Q: The target is an enoyl reductase (ER) domain-containing protein from flowering plants: MVLENFDSCRESFTTLPGENNQKRMQKAWFNEEHGPPEVLQLGYLPVPSPKENQLLVSVRAAALNPIDFKLRQKPLVSTTFPVVPGCDMAGVVVAKGDGISRFCVGDEVYGNIQDFNAEGNLKQLGVLAEFILVEENLVARKPENLSFEEAASLPVALQTAVEGFKVAGFKKGQTVFIFGGAGGVGTLAVQLAKHFYGASLVTATTSTPKVEFVKGLGADKVVDYRKTKYEKVEEKYDLVYDTIGDSKYSSVVSKDDMLLIDITWPPSNPGAIHSG

The starting minibinder is: GHSVNISDAELEQIIKNALKKAGVSEKEAELMAESLVDHVKEKMKNAAEKLGDPDAKFTIDVTKLESDGRTRLVMEIKVVAGSKPKEIYILII

In silico complex, binder last:
């Protein structure tokens, strides 16, 4: 059972029960109806088995985003109960289906495990469990320099930041004004604008204590919203990227007919949650 | 376009129709529109205020974004008032 690659992929999990054994149970947070936080309960659910193109991942850290609370509260998409909430995780591969080519047992991975809009439904088994199923294309190897907690905090926020620039058609040499430069999406947007997309001017807003932090991420200018009125900003920007939803100031700093990116479900204040 | 002074029910139906045109099922479009209507109405009202026209017109279009093996929905909300610059909002769903 030796794989041919140099990292000698481990055999499929030898410590977990197979289909011929009684189902193993795990602790998980789940809700059986939509509602306030009190509908969440800690209990036991079966450990799932991976299909051909799935990984079984032992969750080391999980993060919640605003969408996860909204999904608990209302049926935003078709929902089959019980639901384990959460999209963002980092963990260790403990089993894999026969079709997996990119990962081996023992690999450290992270990702957003949900894809609501492709073919359907909320995945019932989200990240607030000891073990989860995830498709190979939804995860990446965790960088060795990140903790599991750090890695778990990134996938939704990074995806959101990239998608905003993609939708805007942002090009090298353009200018961008980012509202909320110190937030979860905002910090990534500053770094992407400057270091990946090659913006000629990156301006971001933040509070006074965070000005030097945001400059350190790559912002050329930082507007302290406690000290500066936006009417005093002389530059006009090709893109206004609003990570906080305060669109009433966008016209002050934008060129005419500008594209304003507004994030419906901002990932501000994502939390990391340890399981296992 | 439609006037920004429409009811929540009318706006919800416009959002639902835009989602269905983008390929979202009837059931999912209904659920999504219910969750979005208040946010969209707030953006339109803010835009109408900025433009100084309480009877500004708007359009809503939804398209798909394919990225990193995922599909996202992109809602474009345009608000216009006469010859003034347009206000365009992009929501990623």
């Amino acid at each position: 059972m030796v794989l041919e690659n140099f990292d000698s992929c481990r055999e499929s999990f030898t410590t977990l029960p197979g289909e011929n054994n009684q189902k193993r149970m795990q602790k998980a947070w789940f809700n059986e109806e939509h509602g306030p936080p009190e509908v969440l309960q800690l209990g036991y659910l079966p450990v799932p088995s991976p299909k051909e193109n799935q990984l079984l991942v032992s969750v080391r850290a999980a993060a919640l985003n605003p969408i996860d609370f909204k999904l608990r509260q209302k049926p935003l998409v078709s929902t089959t109960f019980p639901v384990v909430p959460g999209c963002d995780m980092a963990g260790v591969v403990v089993a894999k289906g026969d079709g997996i080519s990119r990962f081996c047992v023992g690999d450290e991975v992270y990702g957003n495990i949900q894809d609501f809009n492709a073919e359907g439904n909320l995945k019932q088994l989200g990240v607030l469990a000891e073990f989860i199923l995830v498709e190979e294309n939804l995860v990446a190897r965790k960088p060795e320099n990140l903790s599991f907690e750090e890695a778990a905090s990134l996938p939704v926020a990074l995806q959101t930041a990239v998608e905003g620039f993609k939708v805007a058609g942002f090009k090298k040499g353009q200018t961008v004004f980012i509202f909320g430069g110190a937030g979860g999406v905002g910090t990534l947007a500053v770094q992407l604008a400057k270091h990946f997309y090659g913006a000629s001017l990156v301006t971001a807003t933040t509070s006074t204590p965070k000005v030097e932090f945001v400059k350190g991420l790559g912002a050329d200018k930082v507007v302290d919203y406690r000290k500066t009125k936006y009417e005093k900003v002389e530059e006009k920007y090709d893109l206004v990227y609003d990570t906080i939803g305060d669109s009433k100031y966008s016209s002050v700093v934008s060129k005419d007919d500008m594209l304003l990116i507004d994030i419906t479900w901002p990932p501000s204040n994502p939390g990391a949650i340890h399981s296992g | 376009g439609h006037s920004v002074n429409i009811s929540d029910a009318e706006l919800e139906q416009i959002i639902k129709n835009a989602l269905k045109k983008a390929g979202v099922s009837e059931k999912e479009a209904e659920l999504m529109a219910e969750s979005l209507v208040d946010h969209v109405k707030e953006k339109m009202k803010n835009a109408a205020e900025k433009l100084g026209d309480p009877d500004a017109k708007f359009t809503i279009d939804v398209t798909k974004l394919e990225s990193d093996g995922r599909t996202r929905l992109v809602m474009e909300i345009k608000v216009v008032a006469g010859s003034k610059p347009k206000e365009i909002y992009i929501l990623i769903i």

Where do they meet?

A: The binder's third strand pairs with target strand L259–D262. Its other strands meet the target helix bearing E163 and the region around N112–N117, while helix 2 reaches target loop P75–S78. All structures and outcomes here are computed, not measured.

Q: The start is our first baseline. K50, in binder helix 2, grazes target S250 and S251. How does K50R compare?

A: Predicted binding is comparable, so K50 stays. Arginine hydrogen-bonds to the target's S247 backbone and rests against S251, without evident benefit.

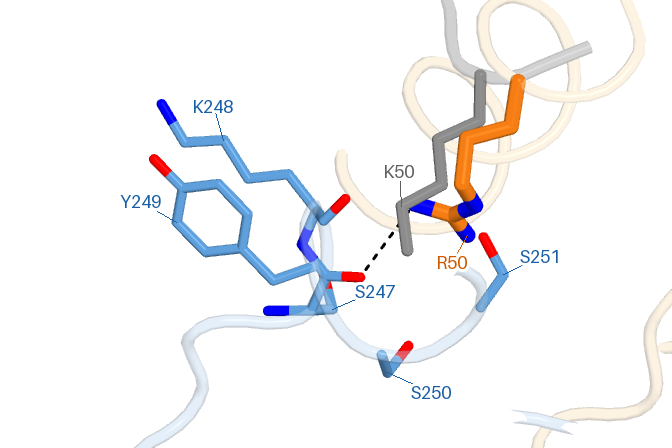
K50R near target S247 and S251, with the old side chain gray, the new orange and target residues blue. Throughout, dashed lines are the polar contacts of just the one model drawn; the description keeps to bonds found in a majority of the models.

Q: Binder loop residue G69 skims target D115 and N137. In strand 2, R70 bonds to the target's N112 and Q114 backbones, and R72 salt-bridges E163. Would I regret ordering G69D, R70D and R72S?

A: Probably; predicted binding is far worse, with no reliable placement. Trading arginines for negative charge near target D115 and E163 may cause repulsion.

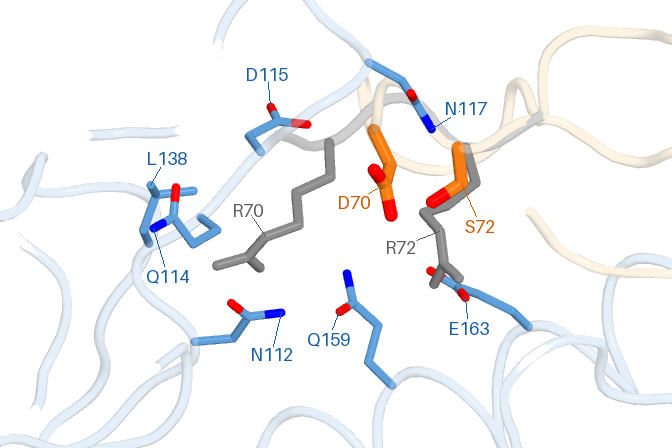
R70D and R72S, laid onto the earlier pose, near target N112, Q114 and E163.

Q: E28, in binder helix 2, contacts target V77 and hydrogen-bonds to S78. Loop residue D68 and strand 3's L91 brush target N137 and D262, respectively. Do E28I, D68P and L91E strengthen binding?

A: No, predicted binding weakens greatly. Without a trustworthy pose, contacts cannot explain why.

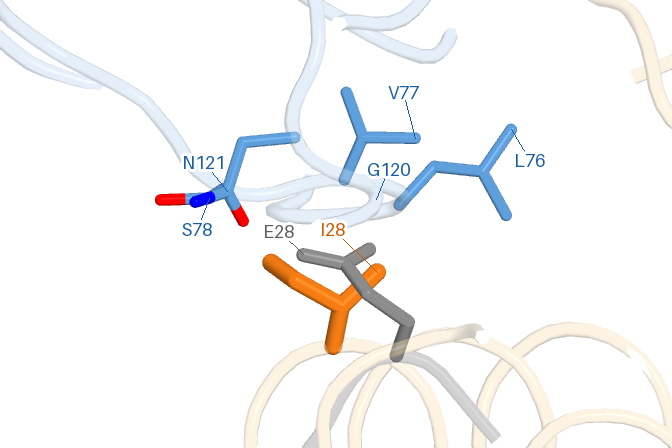
E28I beside target V77 and S78.

Q: How does R72H alone fare, replacing the salt-bridge partner of target E163?

A: It is predicted to bind worse. Histidine touches target E163 and bonds to Q159, but the pose shifts and a backbone bond to L260 disappears. The missing charge probably matters.

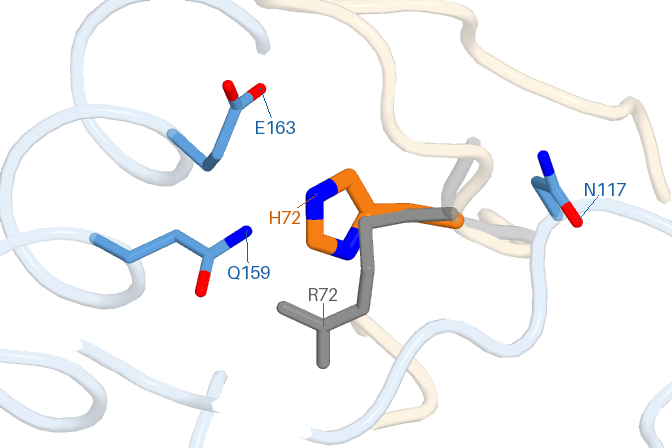
R72H beside target Q159 and E163.

Q: The binder's last residue, I93, bonds through its backbone to target N117. Would I regret I93F?

A: No, predicted binding improves, making this the baseline. Phenylalanine nestles against target I67, V77 and F116, and binder S35 gains a bond to target W265. Reaching that hydrophobic patch likely helps.

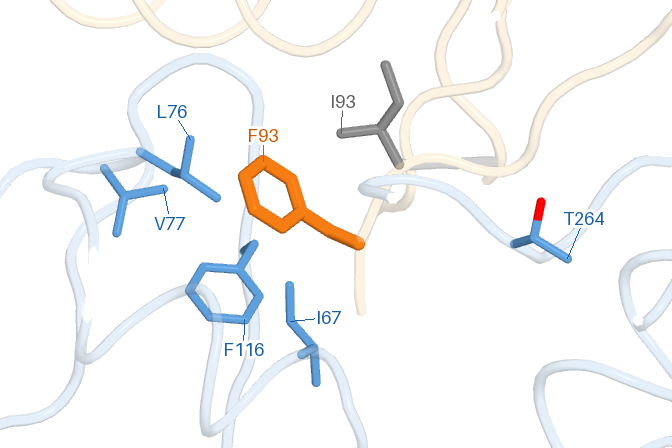
I93F among target I67, V77 and F116.

Q: Binder loop residue S25 has no stable contact, helix 2's M32 grazes target L76 and W265, and strand 1's S67 grazes target E163 and K166. Do S25Y, M32I and S67D strengthen binding?

A: No, computed binding weakens sharply. Y25 stays free and I32 meets target L76. D67 salt-bridges target K166 but sits near E163, so repulsion may contribute, as may lost bonds to W265 and D262.

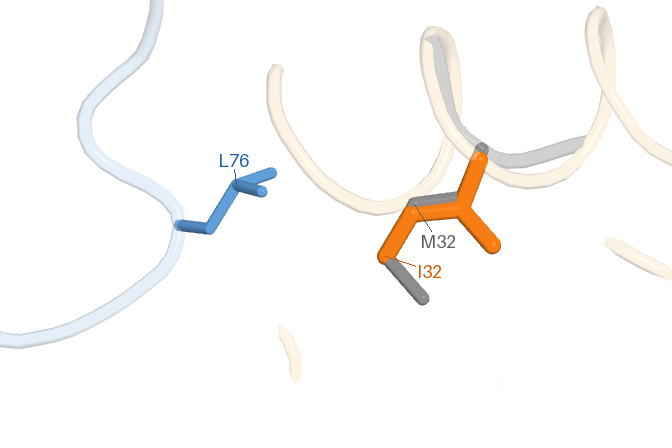
M32I beside target L76, with the old binder laid onto the new pose.

Q: Binder E28 still touches target V77 and S78, and strand 3's I92 lies against target W265. How do E28N and I92L compare?

A: The design is predicted to bind better and becomes the baseline. N28 bonds to the backbones of target S78 and E119, while L92 keeps the W265 contact. A neutral amide may suit these loops, though neither mutation is isolated.

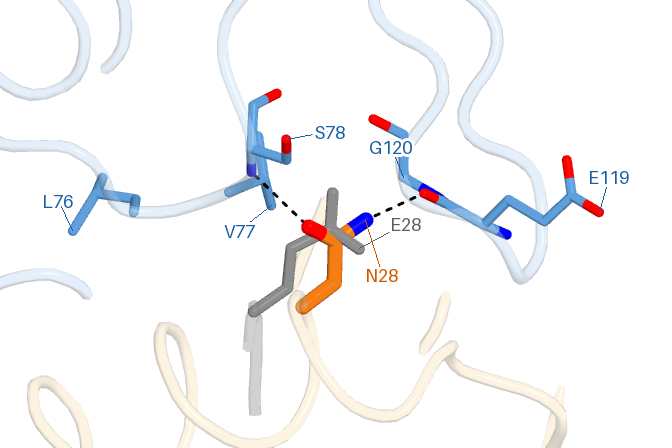
E28N near target V77, S78 and E119.

Q: Would I regret changing those two again, plus the arginine holding target N112 and Q114, with N28W, R70S and L92Y?

A: Probably; modelled binding is far worse. The pose shifts, with W28 against target L71 and F116, Y92 moving to target Q159, and S70 merely brushing target L138. Added bulk and lost arginine bonds could both contribute.

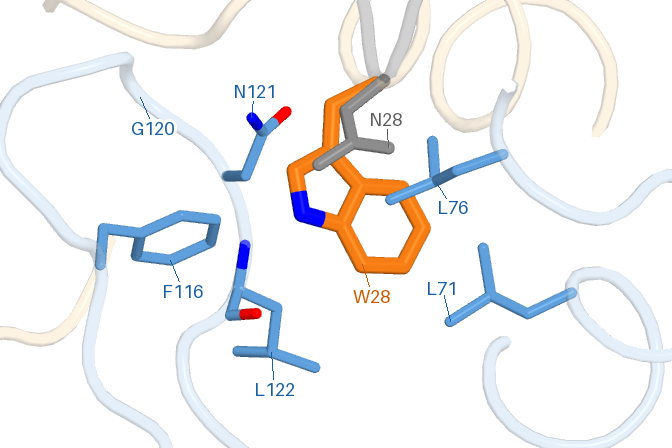
N28W near target L71, F116 and L122, with the old binder laid onto the new pose.

Q: Binder loop residue G23 skims target A118 and E119. In strand 3, P85 grazes target D257 and M258, and K86 bonds to the target's K255 and D256 backbones. Do G23M, P85N and K86A strengthen binding?

A: Yes, stronger binding is predicted, and all three enter the baseline. M23 has no lasting contact, A86 touches target M258, and N85's backbone bonds to target D257 and M258. Replacing proline frees a backbone NH, plausibly extending the strand pairing. Binder K50 also gains bonds to target S254 and K255.

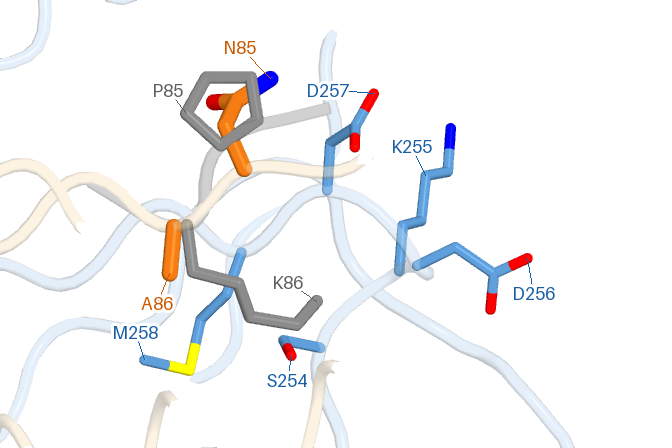
K86A and P85N along target S254–M258.

Q: T71, in binder strand 2, leans on target N117. How does T71D compare?

A: Predicted binding is similar, so T71 stays. Aspartate bonds to target N117 through its backbone, which may make the side chain unimportant.

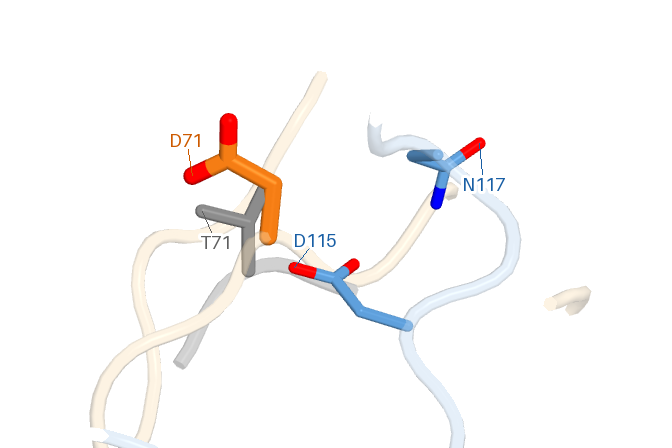
T71D near target D115 and N117.

Q: In binder strand 3, A86 touches target M258 and I90 touches target D262. Would I regret A86L with I90K?

A: Probably; predicted binding worsens. L86 keeps its contact and K90 salt-bridges target D262, but binder S35, L36 and H39 lose contacts with target W265. That loss may outweigh the new charge pair.

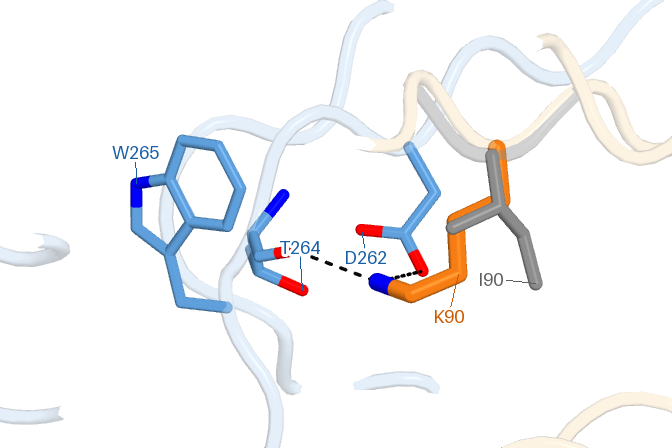
I90K near target D262, T264 and W265.

Q: Helix 2's L31 rests on target L76 and V77, I90 on target D262, and F93 in the hydrophobic patch. Do L31Q, I90T and F93M strengthen binding?

A: No; predicted binding roughly matches the baseline, which stands. Q31 makes only glancing contact, T90 hydrogen-bonds to target D262, and M93 fills much the same patch, apparently substituting for the ring.

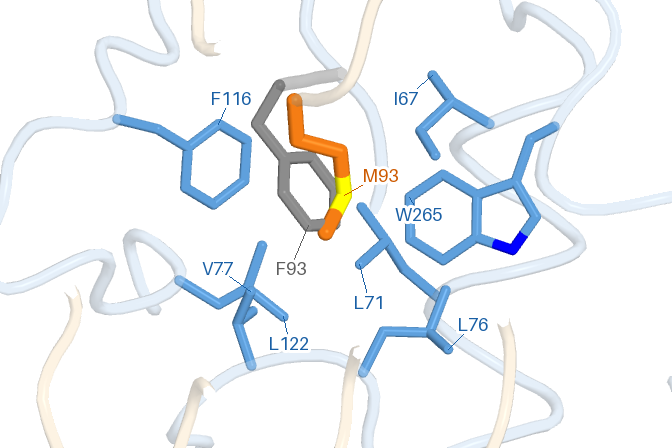
F93M among target I67, L71, F116 and W265.

Q: Helix 2's D38 grazes target I273 and H274, T71 touches target N117, and N85 pairs with target M258. How do D38N, T71Y and N85K compare?

A: Computed binding is comparable, and none is kept. N38 has no steady partner, Y71 bonds to target N117, and K85 preserves the backbone bonds, which probably matter more than its side chain.

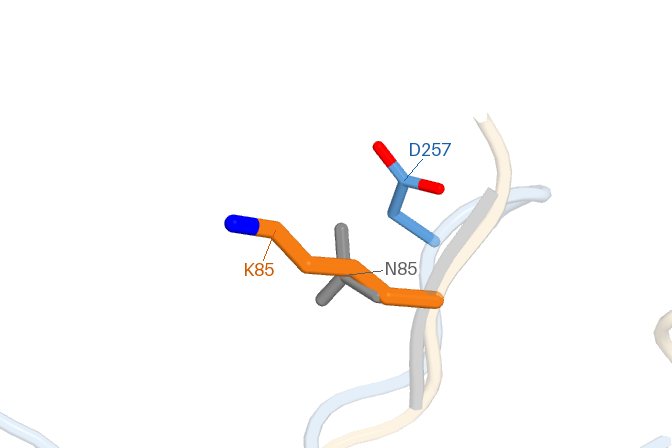
N85K beside target D257.

Q: Binder T71, R72 and A86 contact target N117, E163 and M258, respectively. Would I regret T71S, R72S and A86K?

A: Probably; binding is expected to worsen. S71 scarcely reaches the target, and S72 hydrogen-bonds to target E163 without a salt bridge. K86 engages target S254–D256 as binder K50 loses them. Both lost charge pairing and competition between lysines are plausible causes.

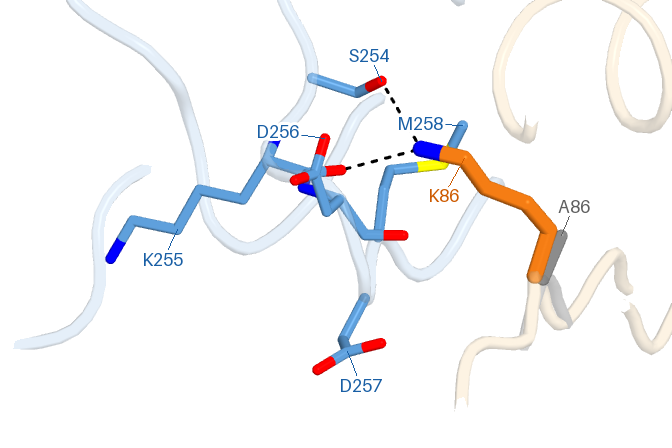
A86K along target S254–M258.

Q: With binder R70 holding the target's N112 and Q114 backbones, and A86 against target M258, do R70D and A86R strengthen binding?

A: No, predicted binding is far weaker. D70 loses those bonds and sits near target E163, likely repelling it. R86 takes over binder K50's loop contacts, much as lysine does.

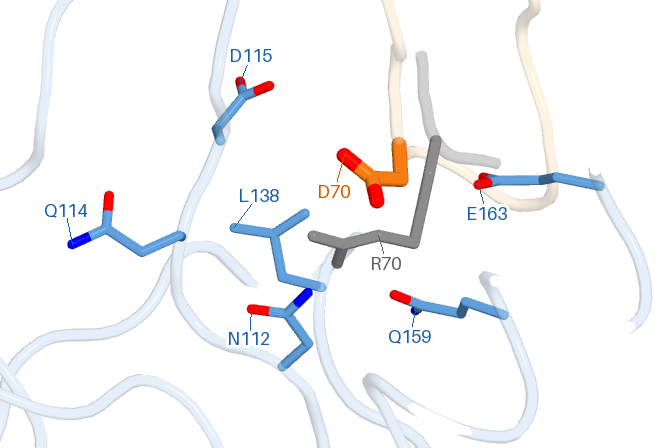
R70D near target N112, Q114 and E163.

Q: Binder N85 and Y89 pair with the target strand, Y89 also touching target V167, L259 and I261, while F93 fills the patch. How do N85K, Y89K and F93I compare?

A: Predicted binding is about equal, so the baseline stays. Both lysines retain the backbone pairing, K89 still lies against target V167 and I261, and I93 reaches target I67, F116 and W265. An aromatic ring seems unnecessary in this setting.

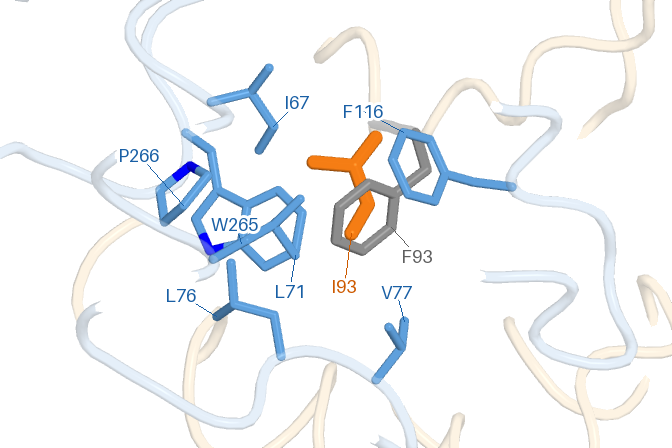
F93I among target I67, F116 and W265.

Q: Which design is best overall?

A: The one carrying G23M, E28N, P85N, K86A, I92L and I93F, predicted to bind far better than the start: GHSVNISDAELEQIIKNALKKAMVSEKNAELMAESLVDHVKEKMKNAAEKLGDPDAKFTIDVTKLESDGRTRLVMEIKVVAGSKNAEIYILLF

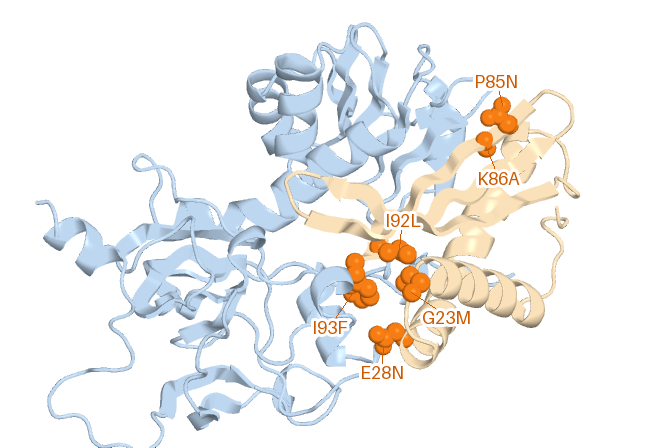
The final complex, with the target pale blue, the binder pale orange and side chains differing from the start as orange spheres.

Q: What does this target want from a binder?

A: The predictions favor backbone pairing along target M258–D262, with a non-proline residue at binder position 85 and a small one at 86. They favor a hydrophobic residue at 93 for the patch around target F116, asparagine at 28 together with leucine at 92, and helix 2 held against target W265. Binder positions 70 and 72 appear to need arginine, for the target's N112 and Q114 backbones and for E163, whereas 71 is tolerant.

Though mostly drawn from combined mutations, the predictions argue against acidic residues at binder positions 67 and 70, bulky hydrophobic ones at 28, and new contacts at 86 or 90 that cost existing ones.